User: The target is the damage-inducible protein DinB from a Chloroflexota bacterium.

Target sequence: MDKAALQDLFAYTGWAWDQIRARIPDETTLRTAAPGSGWPALRNCLAHIVLAYDRWVPAIVDLKSRPMPGLAPDDFQTWLQVDAHRRRTRDPLQSHLEAWSDDELRKPHEVDVDGEQIQYSRGELVTHLLLHERGHHGDVTTLFWQLGFDPETVLEYRFHLGRQPRG

Starting nanobody, numbered sequentially along the chain: QVQLVESGGGLVQPGGRLRLSCAASGFTSSIGLMQWYRQSPGTERELVAAILLRVPGTDYGDSVKGRFTISRDNAKTTVYLEMNSLKPEDTATYYCSANANSKIYWGRGTQVTVSS

Backbone model:
């Protein structure tokens, strides 16, 4: 993907996060147990999305991944905690995406992934991280359905585009 | 009209038991989640128990674990809270909530008082 496409995908994931945030009226919904979804609660799924940035942003920026952080019982209990963590990891990535050229995004690098040197471009790793987030939107909509919220279509990319029929 | 009506509150001695009911009516779509909350004067509302209605699942606040049980009667669209081994600290107004149509609905509450 070129720089413009990666920037749009990054903006889409930001927009989708805002849609998720807007549909949860209180913090007890974050913590409500929903064992049939494969996640203990919405909190756990959202934390997984956010903590993947702690693992992969170092690989994208510094060419060395970090282990996926564990989720402590007191972590991600509130939107303040979730939102603060997301900004801390996404804001630096956004700044780098604005600064990198198409050539820098395509350039192959030897990247340390859990002690193994593997060739990736920065563009490939950004794509991986954003598609990983998008993949978990399916889990989020399943959790929404179980909790009594509308699971449907809110997170589709076409709604991010905001296109209207031609008049 | 959508309604949630709590009942079953009252005065009880420590160690006693009560059964609260929350009757739901007027909902046009299936309810996904029903919960019991409680609030004492000067405190924030506290989650007591939750039950998923579209899939199996229950959860409880730490302060009531092992003492309270949430259950449902789908034929009557009613959710129950069985409260055992009641303590003075359980004194509160108990509220029922329901998630349906991407909204949270609240009942008016029922008072539980645990006093010797």
């Amino acid at each position: 993907m070129d720089k413009a496409a990666l920037q749009d995908l990054f903006a889409y994931t930001g927009w989708a996060w805002d849609q998720i945030r807007a549909r949860i009226p209180d913090e007890t919904t974050l913590r409500t147990a929903a064992p049939g979804s494969g996640w203990p609660a919405l909190r756990n799924c959202l934390a997984h999305i956010v903590l993947a940035y702690d693992r992969w942003v170092p690989a994208i920026v510094d060419l060395k991944s970090r282990p996926m952080p564990g989720l402590a019982p007191d972590d991600f209990q509130t939107w303040l905690q979730v939102d603060a963590h997301r900004r801390r990891t996404r804001d630096p990535l956004q700044s780098h995406l604005e600064a990198w050229s198409d050539d820098e995004l395509r350039k192959p690098h030897e990247v340390d992934v859990d002690g193994e040197q593997i060739q990736y471009s920065r563009g490939e790793l950004v794509t991986h991280l954003l598609l990983h987030e998008r993949g978990h939107h399916g889990d989020v909509t399943t959790l929404f359905w179980q909790l009594g919220f509308d699971p449907e279509t809110v997170l589709e990319y076409r709604f991010h585009l905001g296109r209207q029929p031609r008049g | 009209q959508v309604q949630l009506v709590e009942s079953g509150g009252g005065l009880v001695q420590p160690g006693g038991r009560l059964r609260l009911s929350c009757a739901a009516s007027g909902f046009t779509s299936s309810i996904g989640l029903m919960q019991w909350y409680r609030q004492s004067p000067g405190t924030e509302r506290e989650l007591v128990a939750a039950i998923l209605l579209r899939v199996p699942g229950t959860d409880y606040g730490d302060s009531v674990k092992g003492r309270f049980t949430i259950s449902r009667d789908n034929a009557k669209t009613t959710v129950y809270l069985e409260m055992n081994s009641l303590k003075p600290e359980d004194t509160a107004t108990y509220y029922c909530s329901a998630n349906a149509n991407s909204k949270i609905y609240w009942g008016r509450g029922t008072q539980v008082t645990v006093s010797s």

Model: All structures and binding effects here are computed estimates, and none has been tested experimentally.

User: Does the nanobody bind worse after G32A, in CDR1?

Model: No, it is predicted to bind about the same, so the starting design remains the template. The glycine grazes target Q146, L147 and G148, and alanine extends that light touch to W145. Meanwhile, binder L33 loses its packing against target L147.

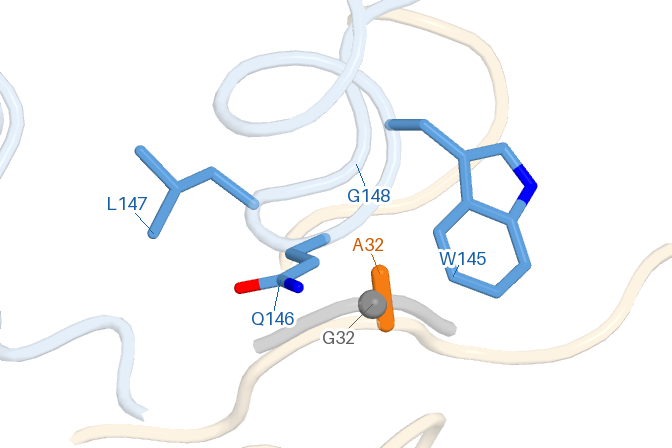
G32A beside target W145, Q146, L147 and G148, with the old side chain gray, the new one orange and target residues blue. Dashes in these pictures mark polar contacts in a single prediction; the text goes by what most predictions agree on, which may be fewer bonds.

User: How does A100P, in CDR3, affect affinity?

Model: The prediction is that it lowers it, and the template stays. A100 only brushes target G148, yet with proline the complex cannot be modeled reliably. Proline restricts the backbone and removes an amide hydrogen, which may disturb the loop carrying binder N99 and S102, both hydrogen-bonded to the target.

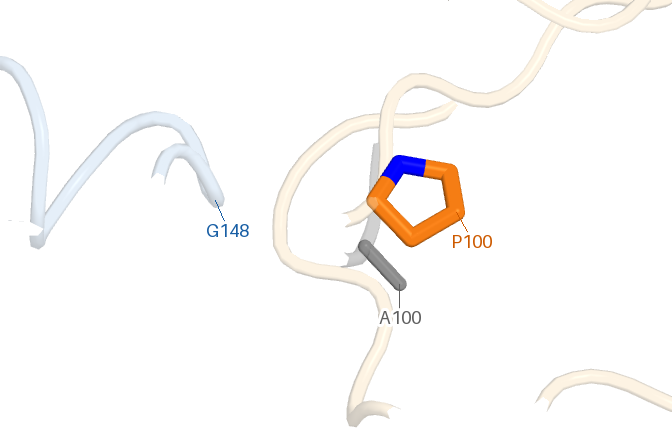
A100P with target G148.

User: Is I104Y, also in CDR3, affinity-enhancing, reducing or neutral?

Model: It is predicted to be affinity-reducing, so isoleucine stays. I104 rests against target P25, a natural pairing of nonpolar surfaces. The tyrosine variant has no dependable binding pose, perhaps because its longer, polar-tipped ring fits that spot poorly.

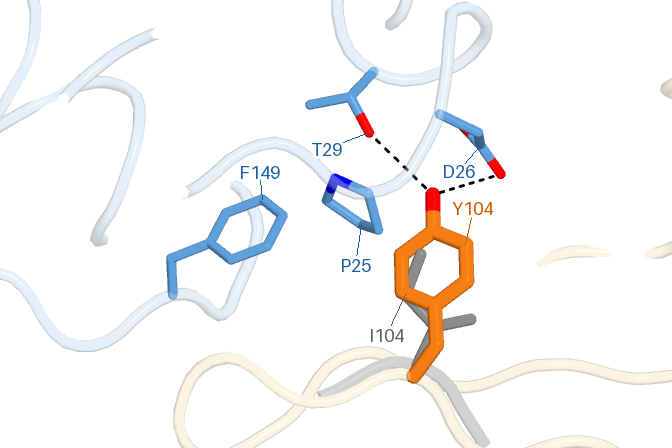
I104Y among target P25, D26, T29 and F149.

User: Does N99Y, in the same loop, make a worse binder than the template?

Model: Yes, it is expected to bind worse and is dropped. The small amide of N99 hydrogen-bonds to the backbone of target L147. Tyrosine probably cannot reproduce that short-range geometry, though its variant is modeled too uncertainly to show what happens instead.

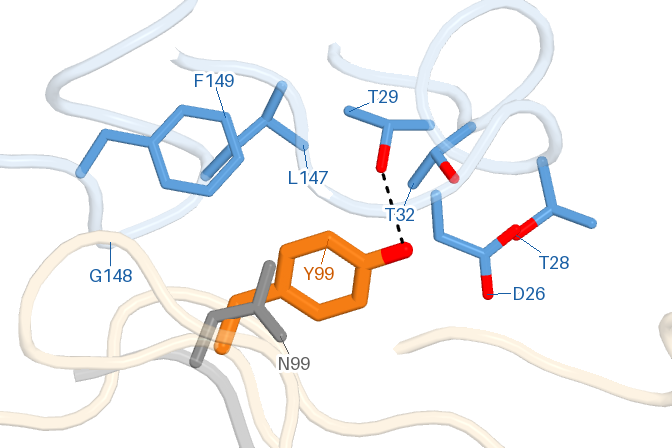
N99Y with target T28, T32, L147 and neighboring residues.

User: What does A100S do to affinity?

Model: It probably lowers it, according to the predictions, and alanine is retained. As with proline, no trustworthy pose emerges. The faint contact between A100 and target G148 does not explain why adding just a hydroxyl matters. Both results suggest that this position is sensitive, possibly because it helps shape CDR3.

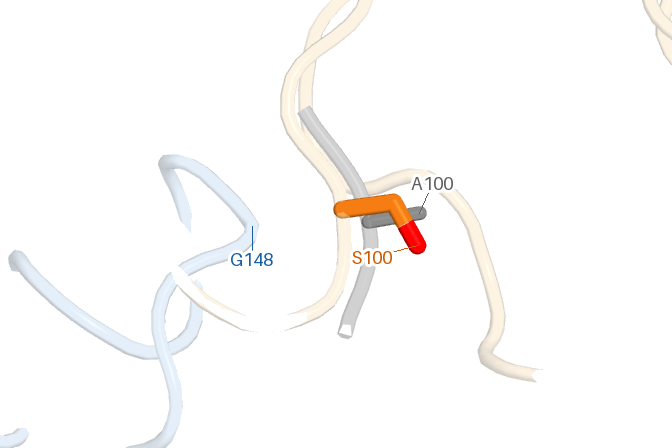
A100S next to target G148.

User: How would you categorize S102Y, in CDR3?

Model: As affinity-reducing in the predictions, so the template is unchanged. S102 pairs backbone to backbone with target G148, lies against F149 and hydrogen-bonds to the backbone of D150. The tyrosine variant cannot be placed with confidence. A bulky ring may hinder such a close approach between the chains.

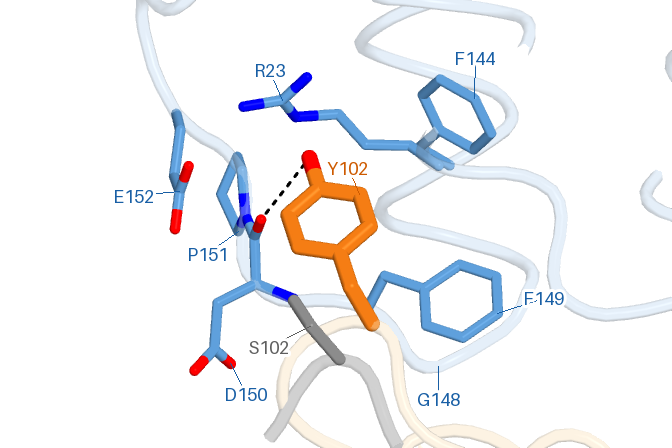
S102Y with target R23, G148, F149, D150 and nearby residues.

User: Is binding worse after G57F, in CDR2?

Model: No, it is predicted to be better, and this variant becomes the template. Glycine makes no lasting contact, whereas phenylalanine lies against A33 and P35 in a target loop. Aromatic rings pair well with proline, so covering this nonpolar patch plausibly explains the gain. Binder L52 also picks up target Q146, while framework Y37 loses its packing against target T28.

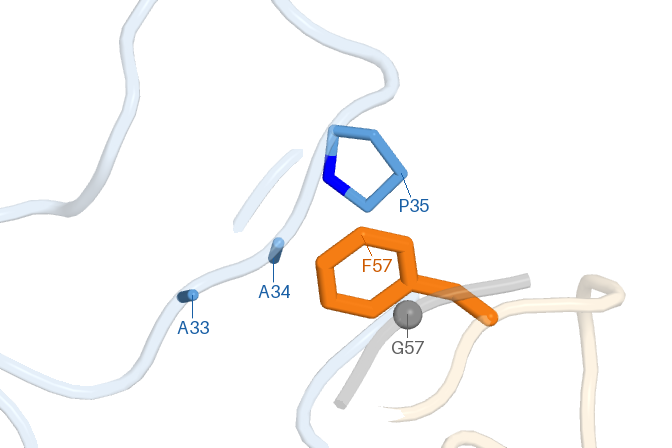
G57F alongside target A33, A34 and P35.

User: With F57 in place, how does G32A affect affinity?

Model: It is now predicted to raise it, and A32 joins F57 in the template. As before, alanine lightly touches target W145 as well as Q146, L147 and G148. Binder I104 gains packing against target F149, but binder L33 eases away from target T32 and L147, and binder L52 from Q146.

These contacts do not clearly explain the gain, though alanine may steady CDR1 by being less flexible than glycine. A change that is neutral in one background can help in another.

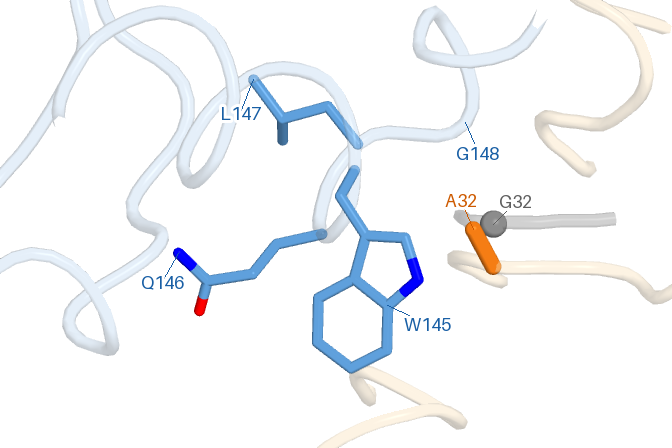
G32A near target W145, Q146, L147 and G148.

User: On this template, is S102Y enhancing, reducing or neutral?

Model: It is predicted to be strongly affinity-reducing and is set aside. Here serine touches target F149 and pairs with the backbone of G148. Tyrosine lies against target R23, F149 and D150 and hydrogen-bonds to the D150 backbone, but the G148 pairing disappears. Binder I104 also loses F149, while L52 regains Q146. The added surface apparently cannot compensate for disrupting the close backbone fit.

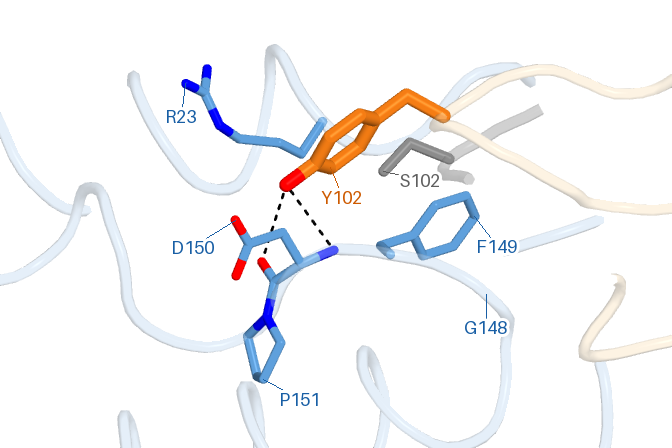
S102Y among target R23, G148, F149, D150 and P151.

User: Does R54M, in CDR2, leave the nanobody binding worse?

Model: Yes, far worse by prediction, so arginine stays. R54 lies along target W145 and hydrogen-bonds to its backbone. Methionine is long and flexible too, but its side chain has no hydrogen-bond donor, and it makes no stable contact. Binder V55 also loses W145, and a new contact between binder L52 and target P35 does not appear to make up for this.

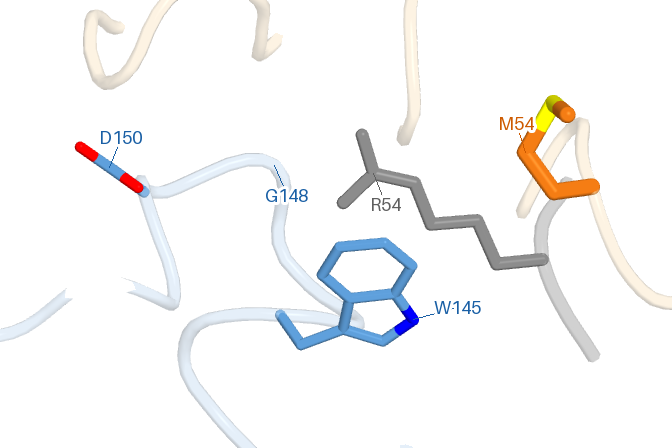
R54M with target W145, G148 and D150.

User: What happens to affinity with A32H, in CDR1?

Model: It is expected to fall sharply, so alanine is kept. A32 skims the target from W145 to G148, where a helix ends, and the histidine variant finds no convincing pose. Since glycine and alanine are both accommodated, the likely problem is too little room for a ring.

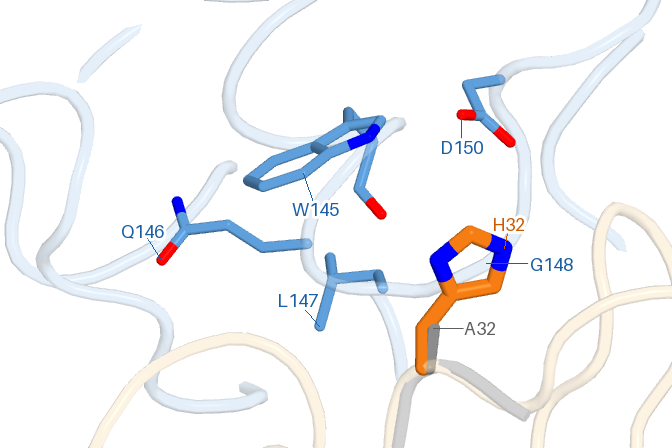
A32H laid onto the template's pose, with target W145, Q146, L147, G148 and D150.

User: Which category does the neighboring change L33A fall into?

Model: Strongly affinity-reducing, as modeled, and the template keeps leucine. L33 only grazes target T32, Q146 and L147, and alanine has no consistent contact at all. Binder V55 also trades target W145 for P35. The penalty is larger than such light contacts suggest, so leucine may also support the surrounding binder loops.

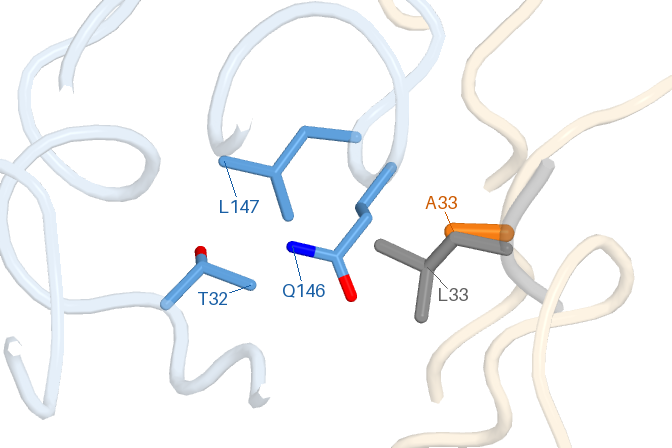
L33A with target T32, Q146 and L147.

User: Is the F57L variant, in CDR2, a worse binder than the template?

Model: Yes, it is predicted to be much worse, and F57 remains. Phenylalanine covers target A33 and P35, while leucine leaves the complex without a reliable pose. A flat ring may suit this patch better than a branched chain. Lost contact cannot be the whole explanation, since the starting design has a pose with glycine here.

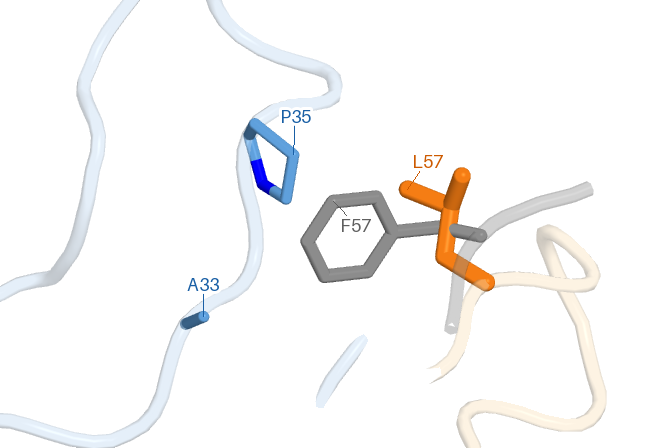
F57L beside target A33 and P35.

User: How does S102N, in CDR3, change affinity?

Model: It probably leaves it unchanged, going by the predictions, so serine stays. Asparagine preserves the backbone pairing with target G148 and the contact with F149. It adds packing against D150 and a hydrogen bond to that residue's backbone, and binder V55 reaches target P35. These extras bring no clear benefit, but the contrast with tyrosine suggests that keeping the G148 pairing is what counts.

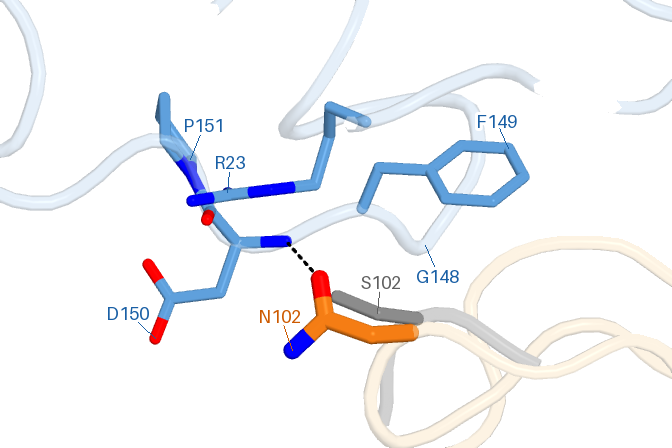
S102N among target R23, G148, F149, D150 and P151.

User: Is V55I, in CDR2, enhancing, reducing or neutral?

Model: It is predicted to be affinity-enhancing, and I55 joins A32 and F57 in the template. Valine leans on target W145, while isoleucine, one carbon larger, touches both W145 and P35. Binder L52 also regains target Q146. The extra carbon likely fills nonpolar space between the target's helix and loop while preserving valine's branched shape.

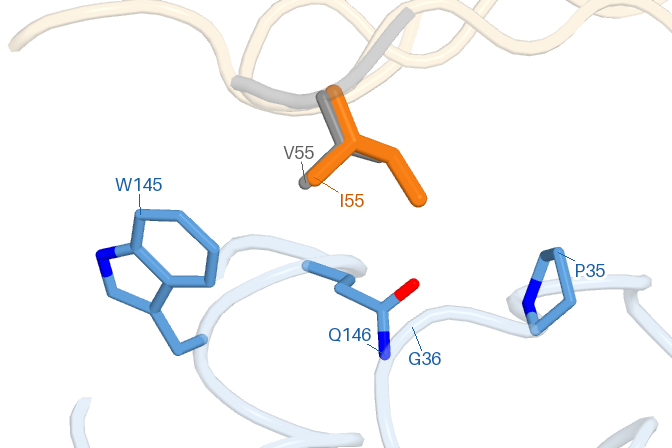
V55I with target P35, G36, W145 and Q146.

User: Does the nanobody bind worse with R54H, in CDR2?

Model: Yes, it is expected to bind far worse, and the template stands. Histidine keeps neither arginine's packing against target W145 nor its hydrogen bond to that backbone. Binder I55 loses W145 too, and L52 shifts from target A34 and Q146 to P35, while binder Y37 and F57 gain target T28 and A34, respectively. Taken with methionine, this suggests that the position needs both reach and a hydrogen-bond donor.

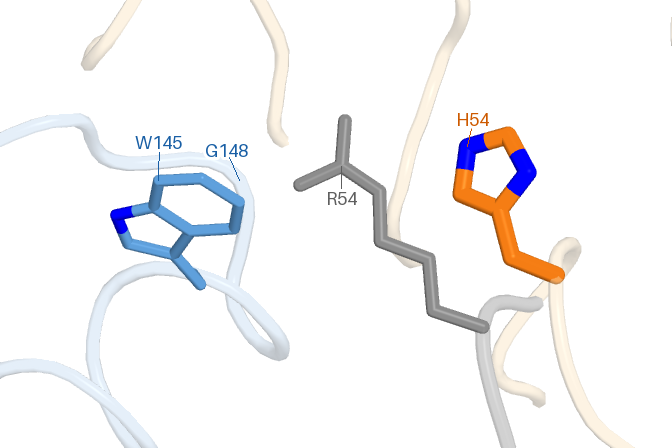
R54H near target W145 and G148.

User: What is the effect of D59N, in CDR2, on affinity?

Model: The predicted affinity is about the same, so aspartate is retained. Either residue just brushes target A33. Removing the negative charge seems to matter little at this peripheral spot beside an uncharged side chain.

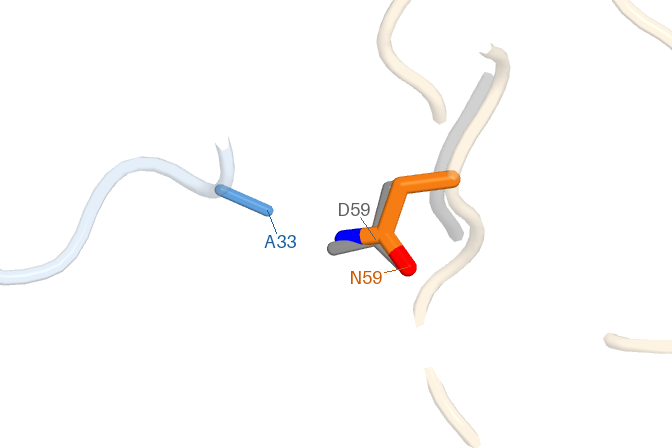
D59N next to target A33.

User: Which design is best overall?

Model: The one carrying G32A, V55I and G57F. It is predicted to bind far better than the starting nanobody, although its modeled interface is only moderately confident.

Its sequence is: QVQLVESGGGLVQPGGRLRLSCAASGFTSSIALMQWYRQSPGTERELVAAILLRIPFTDYGDSVKGRFTISRDNAKTTVYLEMNSLKPEDTATYYCSANANSKIYWGRGTQVTVSS

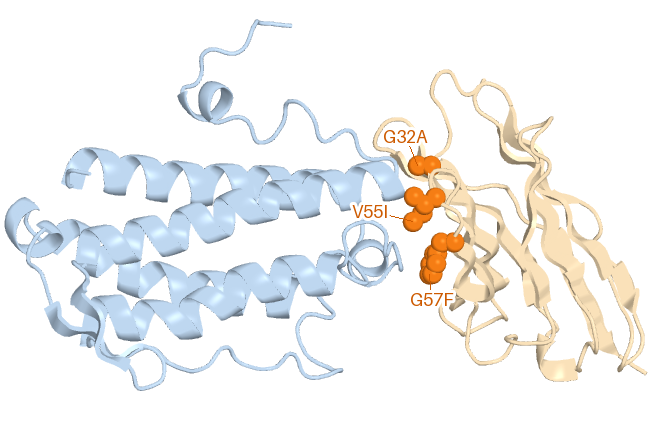
The whole final complex, with the target pale blue, the binder pale orange and the side chains changed from the start as orange spheres.

User: What does this target want from a binder?

Model: The predictions favor nonpolar cover from CDR2 over the target's A33 to P35 loop and W145. That means an aromatic ring at binder position 57 against A33 and P35, isoleucine at 55 bridging P35 and W145, and L52 against A34 and Q146. In CDR3, I104 supplies similar packing against target P25 and F149.

They also favor hydrogen bonds to the target backbone where its helix ends and runs into a loop. Binder R54 reaches W145, N99 reaches L147, and S102 engages G148 and D150. Position 102 suits a small polar residue, either serine or asparagine.

Light contact does not make a position free to change. The models prefer alanine at binder 32 once F57 is present, leucine at 33 and alanine at 100, whereas 59 accepts aspartate or asparagine. They argue against histidine at 32, tyrosine at 99, 102 or 104, proline or serine at 100, shortening L33 to alanine, leucine at 57, and methionine or histidine in place of R54.